The binder covers a patch of its target, a DUF2188 domain-containing protein, where a strand runs beside a helix. The strand offers backbone groups for hydrogen bonding, and both elements present a mix of polar and hydrophobic side chains.

Target sequence: MQTAKWDFQITQPEQDGDEWRIGYTLISPIAGVPSERIAIDERFHSAHGAIAEATRLAQIHVADLNGEAPTFERPSDSEVPFDKDQRF

Starting design, a 91-residue minibinder: SDNPLQFFVGSKGNNKRMVKSLIENVKEARREGSKERLIQIAQFLYEYFDSEKEARSFYKDVKKELKNESPEIRRLVEKIFKKVLKKLRKR

Structure prediction before any mutation:
């Protein structure tokens, strides 16, 4: 049994002054349902950063649409606990 | 143009669809005779990869699929990666 799934494409980043804009396209698995372009409201300071964040957001979005866990690993916080000195 | 470059990108541990997307975009650029599109593809790859090491790893996967492609498509992809790797080394 084959399950049809949503997918995504990343769009070429566009420069606007010293900032970058980007979006992604959701690809429907259902015949007759068109692809949907998603604009990201955030502005970025580099094209690389724009692509990285668009990929992260798109992966979360399609995982939600597919009823799956995201395929990336999200850091839980900005620091890593000590491994030998963990106290609760 | 109102047809912006779009890529399927890889997921954790799986580059297959991004490799296919690259080859399809190169084939379309060739059919259109668009050197500008080839440059856009190179620019996207340059912006996508964190490092030359990552790009070379991806290129190994691309080479596996290029065995199924015409000499002209292989040559175009090789030229793109030559440019991308050169720029990444300077980063």
């Amino acid at each position: 049994m084959q399950t049809a799934k949503w997918d995504f494409q990343i769009t070429q980043p566009e420069q606007d002054g010293d900032e970058w804009r980007i979006g992604y396209t959701l690809i429907s698995p259902i015949a007759g349902v068109p692809s949907e372009r998603i604009a990201i409201d955030e502005r970025f300071h580099s094209a690389h950063g724009a692509i990285a964040e668009a990929t992260r957001l798109a992966q979360i979005h399609v995982a939600d649409l597919n009823g799956e866990a995201p395929t990336f690993e999200r850091p839980s916080d900005s620091e890593v606990p000590f491994d030998k000195d963990q106290r609760f | 143009s109102d047809n912006p470059l779009q890529f399927f990108v890889g997921s954790k541990g799986n580059n297959k669809r991004m490799v296919k997307s690259l080859i399809e975009n190169v084939k379309e650029a060739r059919r259109e005779g668009s050197k500008e599109r080839l440059i856009q593809i190179a620019q996207f790859l340059y912006e996508y990869f964190d490092s030359e090491k990552e790009a070379r790893s991806f290129y190994k996967d691309v080479k596996k699929e290029l065995k199924n492609e015409s000499p002209e498509i292989r040559r175009l992809v090789e030229k793109i990666f030559k440019k991308v790797l050169k720029k990444l080394r300077k980063r």

A loop near the binder's N terminus follows the strand, pairing with the backbone of target I10 and Q12. The binder's first helix reaches target D7, and its second lies against target A47, H48 and I51. Each mutant is made from, and compared with, the incumbent, the best design so far. All structures and binding effects here are computed; nothing has been measured.

## Mutant 1: V9L

Binder V9, in the N-terminal loop, rests against target F8 and I10. Leucine here is predicted to impair binding severely, and the mutant has no reliable placement on the target. The site may suit a compact, β-branched side chain better than a longer one. V9 stays.

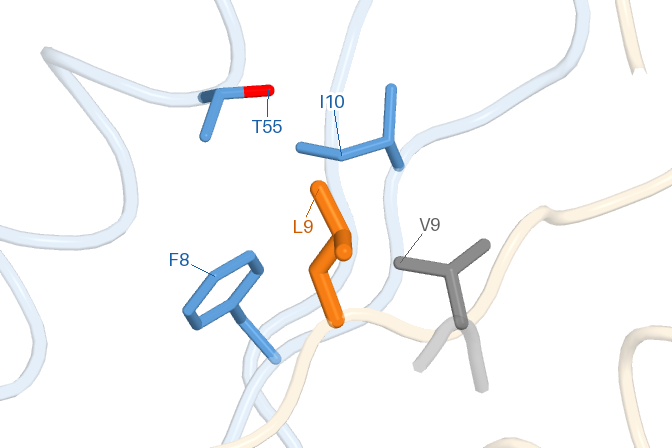
V9L, with the old side chain in gray, the new one in orange, and target F8, I10 and T55 in blue. These views use one predicted model apiece and draw its polar contacts as dashes; the description keeps to bonds found in a majority of the models.

## Mutant 2: E47L

E47, on the binder's second helix, touches target A47 and hydrogen-bonds through its backbone to target H48. The leucine mutant is predicted to bind far worse and is dropped. No trustworthy complex emerges, so the cause is unclear, but hydrophobicity alone seems insufficient here.

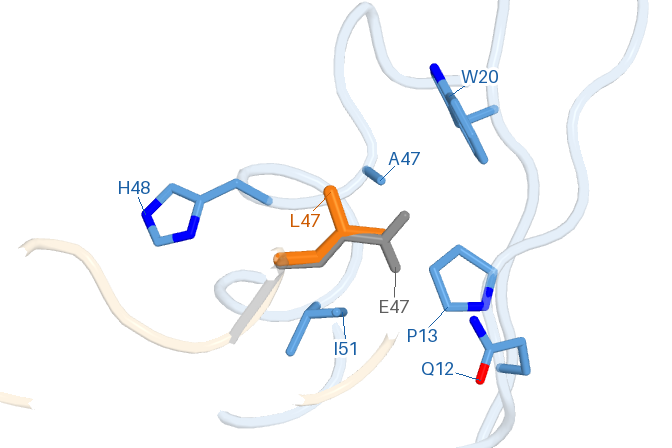
E47L, overlaid on the incumbent's pose, near target W20, A47 and H48.

## Mutant 3: D50E

Binder D50, in the loop after the second helix, forms a hydrogen bond with target H48. Lengthening it to glutamate is expected to hurt, and the binding geometry becomes uncertain. Since the charge is the same, the extra methylene may misplace the carboxylate. Aspartate is retained.

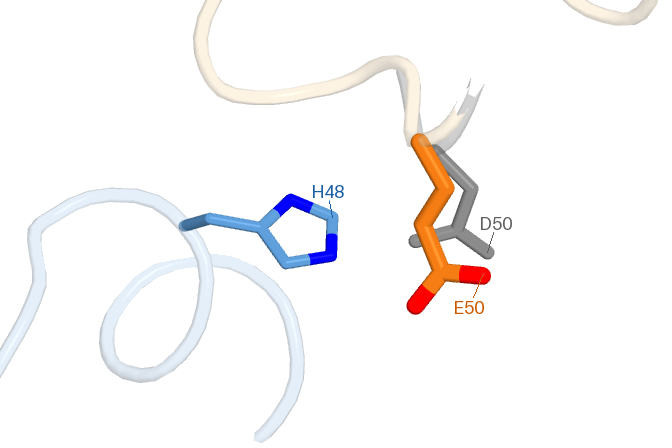
D50E, overlaid on the incumbent's pose, beside target H48.

## Mutant 4: F8N

The binder's loop residue F8 lies across target D7, F8, Q9 and I27. Asparagine in its place is predicted to improve binding, and this mutant becomes the incumbent. N8 touches target Q9 and hydrogen-bonds to it. A small amide probably suits this partly polar surface better than a ring that covers polar groups without satisfying them.

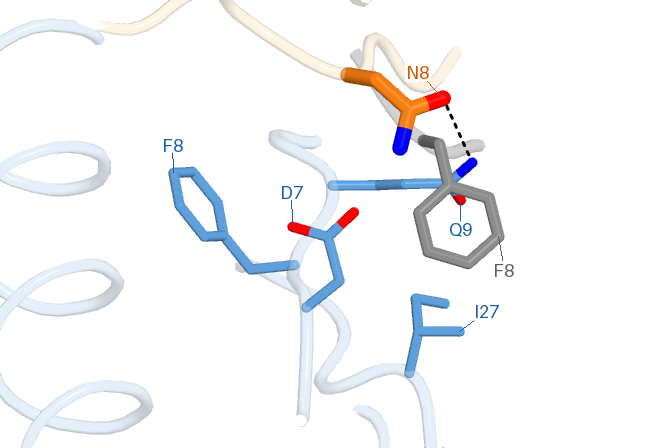
F8N with target D7, F8, Q9 and I27.

## Mutant 5: L5S

In the same loop, binder L5 leans on target Q12 and pairs with it backbone to backbone. Predicted affinity is much lower with serine, so leucine stays. The mutant cannot be placed with confidence. Serine could make the same backbone bond, which suggests that leucine's bulk helps hold the loop in position.

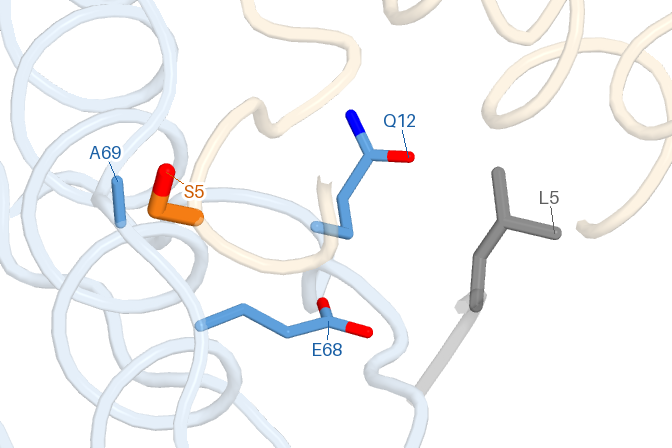
L5S, superimposed on the incumbent's pose, with target Q12, E68 and A69.

## Mutant 6: F44Y

From the binder's second helix, F44 nestles among target I10, Q12, P13 and I51. The change to tyrosine is predicted to be highly damaging and is rejected. No dependable pose results. Tyrosine adds only a hydroxyl, which may find neither room nor a partner in this largely nonpolar site.

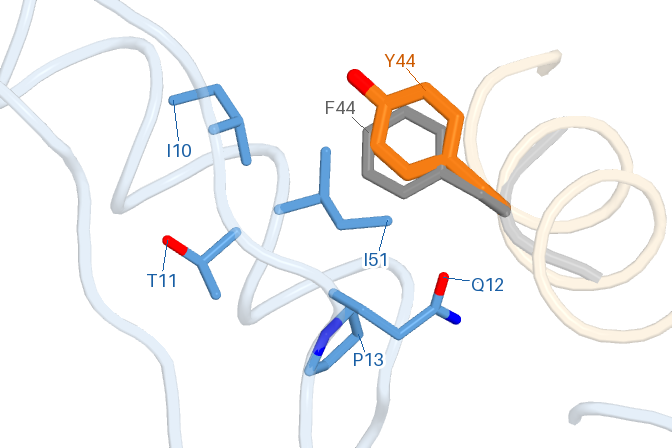
F44Y, superimposed on the incumbent's pose, among target I10, Q12, P13 and I51.

## Mutant 7: I39E

I39 also sits on the binder's second helix but has no persistent contact with the target. Glutamate is expected to help, and it joins F8N in the incumbent. E39 has no lasting target partner either, so contacts do not explain the gain. An effect on the helix or on long-range electrostatics is possible.

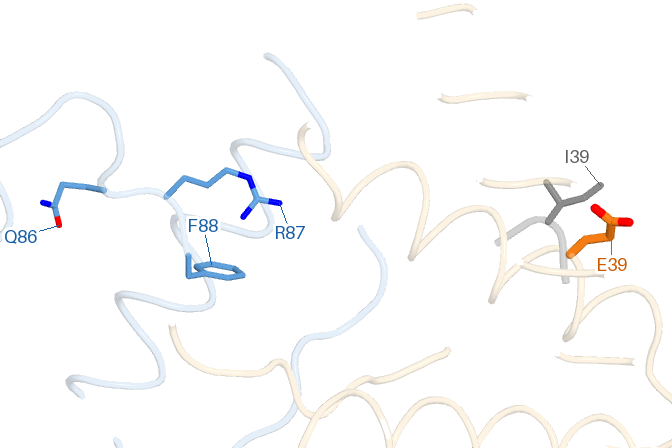
I39E with target Q86, R87 and F88.

## Mutant 8: K83R

Binder K83, on the fourth helix, does not consistently touch the target. With arginine the design is predicted to bind worse, and lysine is kept. R83 preserves the charge and likewise stays out of the interface, leaving the loss unexplained.

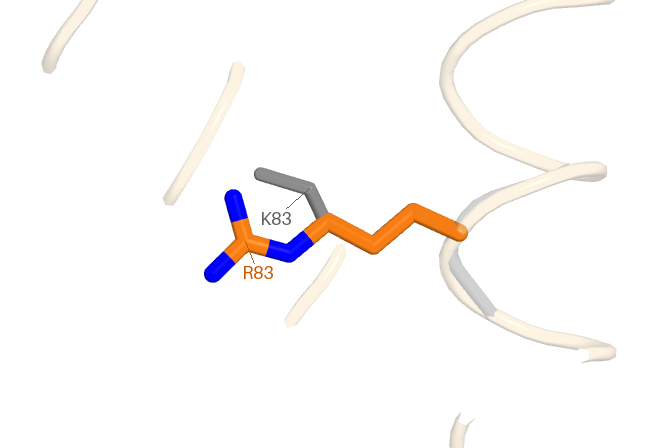
K83R, with the old binder overlaid on the new pose and no target residue near enough to draw.

## Mutant 9: Q6E

Binder loop residue Q6 contacts target Q9 and hydrogen-bonds to target T25. Swapping its amide for a carboxylate is expected to hurt badly, so Q6 remains.

E6 keeps those contacts and adds target T11, while binder N8 and G10 gain hydrogen bonds to target D7 and Q59, respectively. However, binder P4 leaves target T11 and R37, and N8 loses its bond to target Q9. Partly burying a charge may unsettle the loop at a cost the new contacts cannot repay.

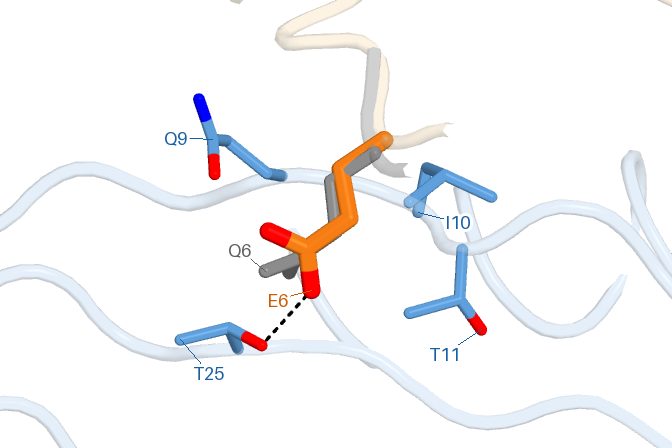
Q6E beside target Q9, I10, T11 and T25.

## Mutant 10: F44S

Serine replaces the binder ring that meets target I10, Q12, P13 and I51. Predicted affinity is far lower, and the incumbent stands. No convincing bound arrangement is found, probably because so small and polar a residue leaves the hydrophobic patch unfilled.

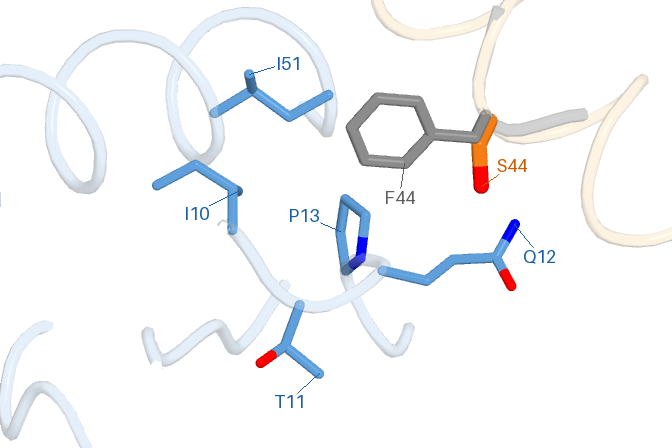
F44S, placed on the incumbent's pose, with target I10, Q12, P13 and I51.

## Mutant 11: F44T

Threonine, a methyl larger than serine, takes the place of binder F44 against the same target residues. This is predicted to impair binding greatly and is discarded. The pose is again unreliable. Tyrosine, serine and threonine together suggest that the site needs both bulk and a wholly nonpolar side chain.

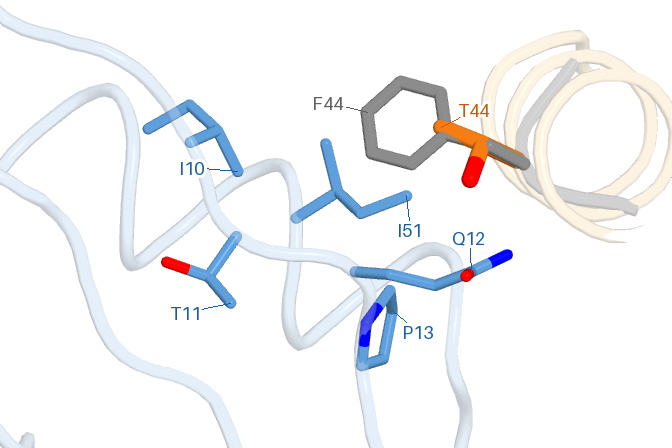
F44T, placed on the incumbent's pose, near target I10, Q12, P13 and I51.

## Mutant 12: E47W

In the incumbent, binder E47 touches target W20 and A47, with its backbone bonded to target H48. Tryptophan is predicted to be advantageous and is carried forward with F8N and I39E.

W47 keeps these contacts and extends to target Q12 and P13. The pose shifts: binder Q6 settles against target T11 and gains hydrogen bonds to it and to target Q9, while binder V9 leaves target F8 and binder Q40 loses a backbone bond to target Q12. Given the result with leucine, the benefit probably comes from the reach and flat face of the indole, though the shift may contribute.

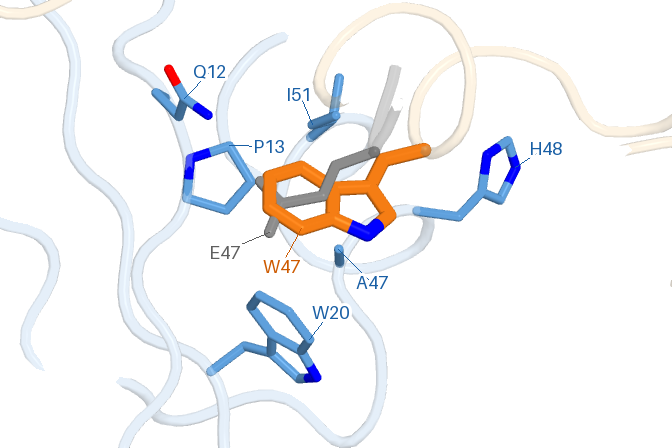
E47W among target Q12, P13, W20, A47 and H48.

## Mutant 13: Y48F

Y48, on the binder's second helix, lies against target I51 and bonds through its backbone to target H48. Removing its hydroxyl is predicted to be tolerated, with binding about the same, so the incumbent keeps tyrosine. F48 preserves both interactions, suggesting that the hydroxyl matters little. In the binder's loop, gains at N8, V9 and G10 may offset losses at Q6.

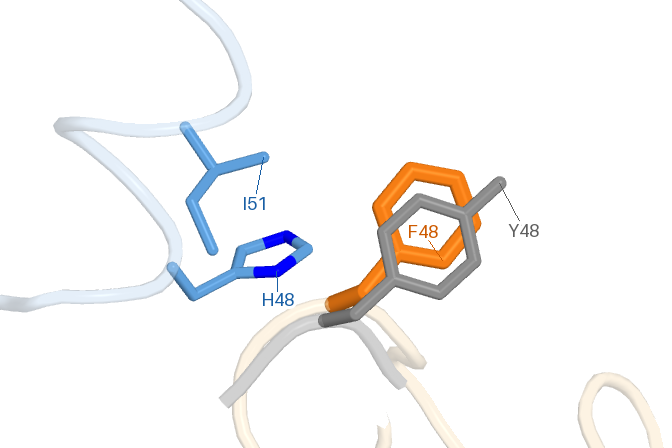
Y48F next to target H48 and I51.

## Mutant 14: N8F

Binder N8 now hydrogen-bonds to target Q9 and to the backbone of target F8. Restoring phenylalanine is predicted to impair binding, and asparagine stays. The ring regains its original contacts, but binder Q6 loses its bonds to target Q9 and T11, and binder W47 parts from target Q12. Despite gains at binder V9 and D50, the polar network again seems worth more than broad coverage.

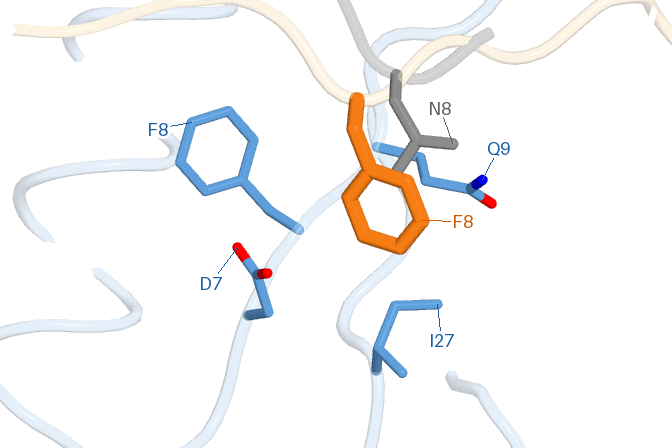
N8F against target D7, F8, Q9 and I27.

## Mutant 15: R17W

R17, on the binder's first helix, forms a salt bridge with target D7 and a hydrogen bond to the backbone of target F8. The tryptophan mutant is predicted to bind much worse and is set aside. W17 only grazes D7. Binder Q6 and N8 lose their bonds to target Q9, although binder N8 and D50 gain bonds to target D7 and H48. The missing charge pair is the likely main cost.

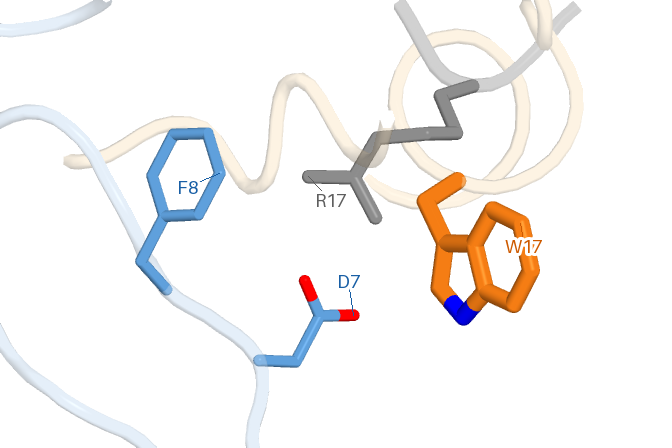
R17W beside target D7 and F8.

## Mutant 16: Q6T

Binder Q6 now hydrogen-bonds to target Q9, T11 and T25. With threonine, predicted affinity is lower, so glutamine is retained. T6 sits against target Q9, I10 and T11 but bonds only to Q9, and binder W47 loses touch with target Q12. Threonine is probably too short to bridge the neighbouring strands.

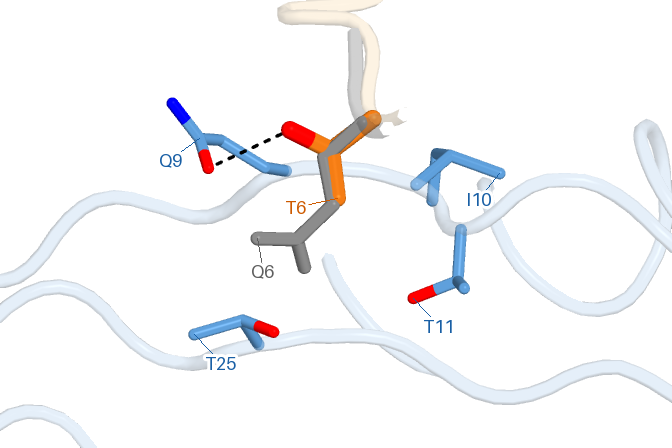
Q6T with target Q9, I10, T11 and T25.

## What the target wants

The best design carries F8N, I39E and E47W. It is predicted to bind far better than the starting design, and its interface is modelled with confidence.

Final sequence: SDNPLQFNVGSKGNNKRMVKSLIENVKEARREGSKERLEQIAQFLYWYFDSEKEARSFYKDVKKELKNESPEIRRLVEKIFKKVLKKLRKR

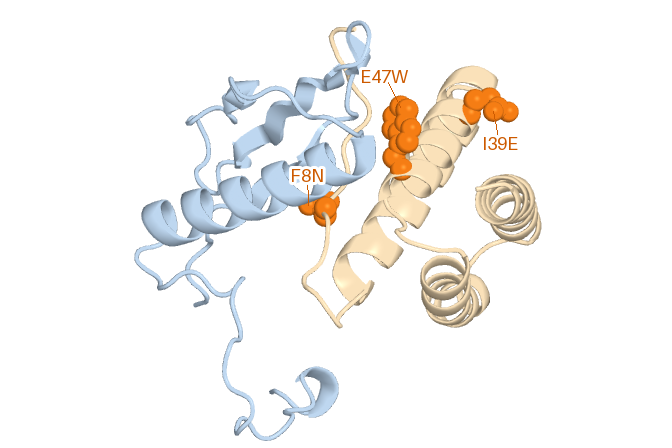
The final complex, with the target in pale blue, the binder in pale orange and the side chains changed by F8N, I39E and E47W as orange spheres.

Along the target strand, the predictions favor a binder loop whose L5 and F7 pair with the backbone of target Q12 and I10. That loop does best with leucine's bulk at 5, a compact valine at 9, and neutral amides at 6 and 8 to engage target Q9, T11 and T25 between them. Arginine at binder position 17 complements target D7.

On the binder's second helix, they favor aromatic side chains: phenylalanine at 44 against target I10 and I51, tryptophan at 47 spanning target P13 and W20, and tyrosine or phenylalanine at 48. Aspartate is preferred to glutamate at binder position 50, and binder E39 and K83 are favored for reasons the contacts do not reveal.

The predictions argue against hydroxyl-bearing or small residues at 44, leucine at 9 or 47, serine at 5, an acidic or shortened side chain at 6, and aromatic rings in place of the polar groups at 8 and 17.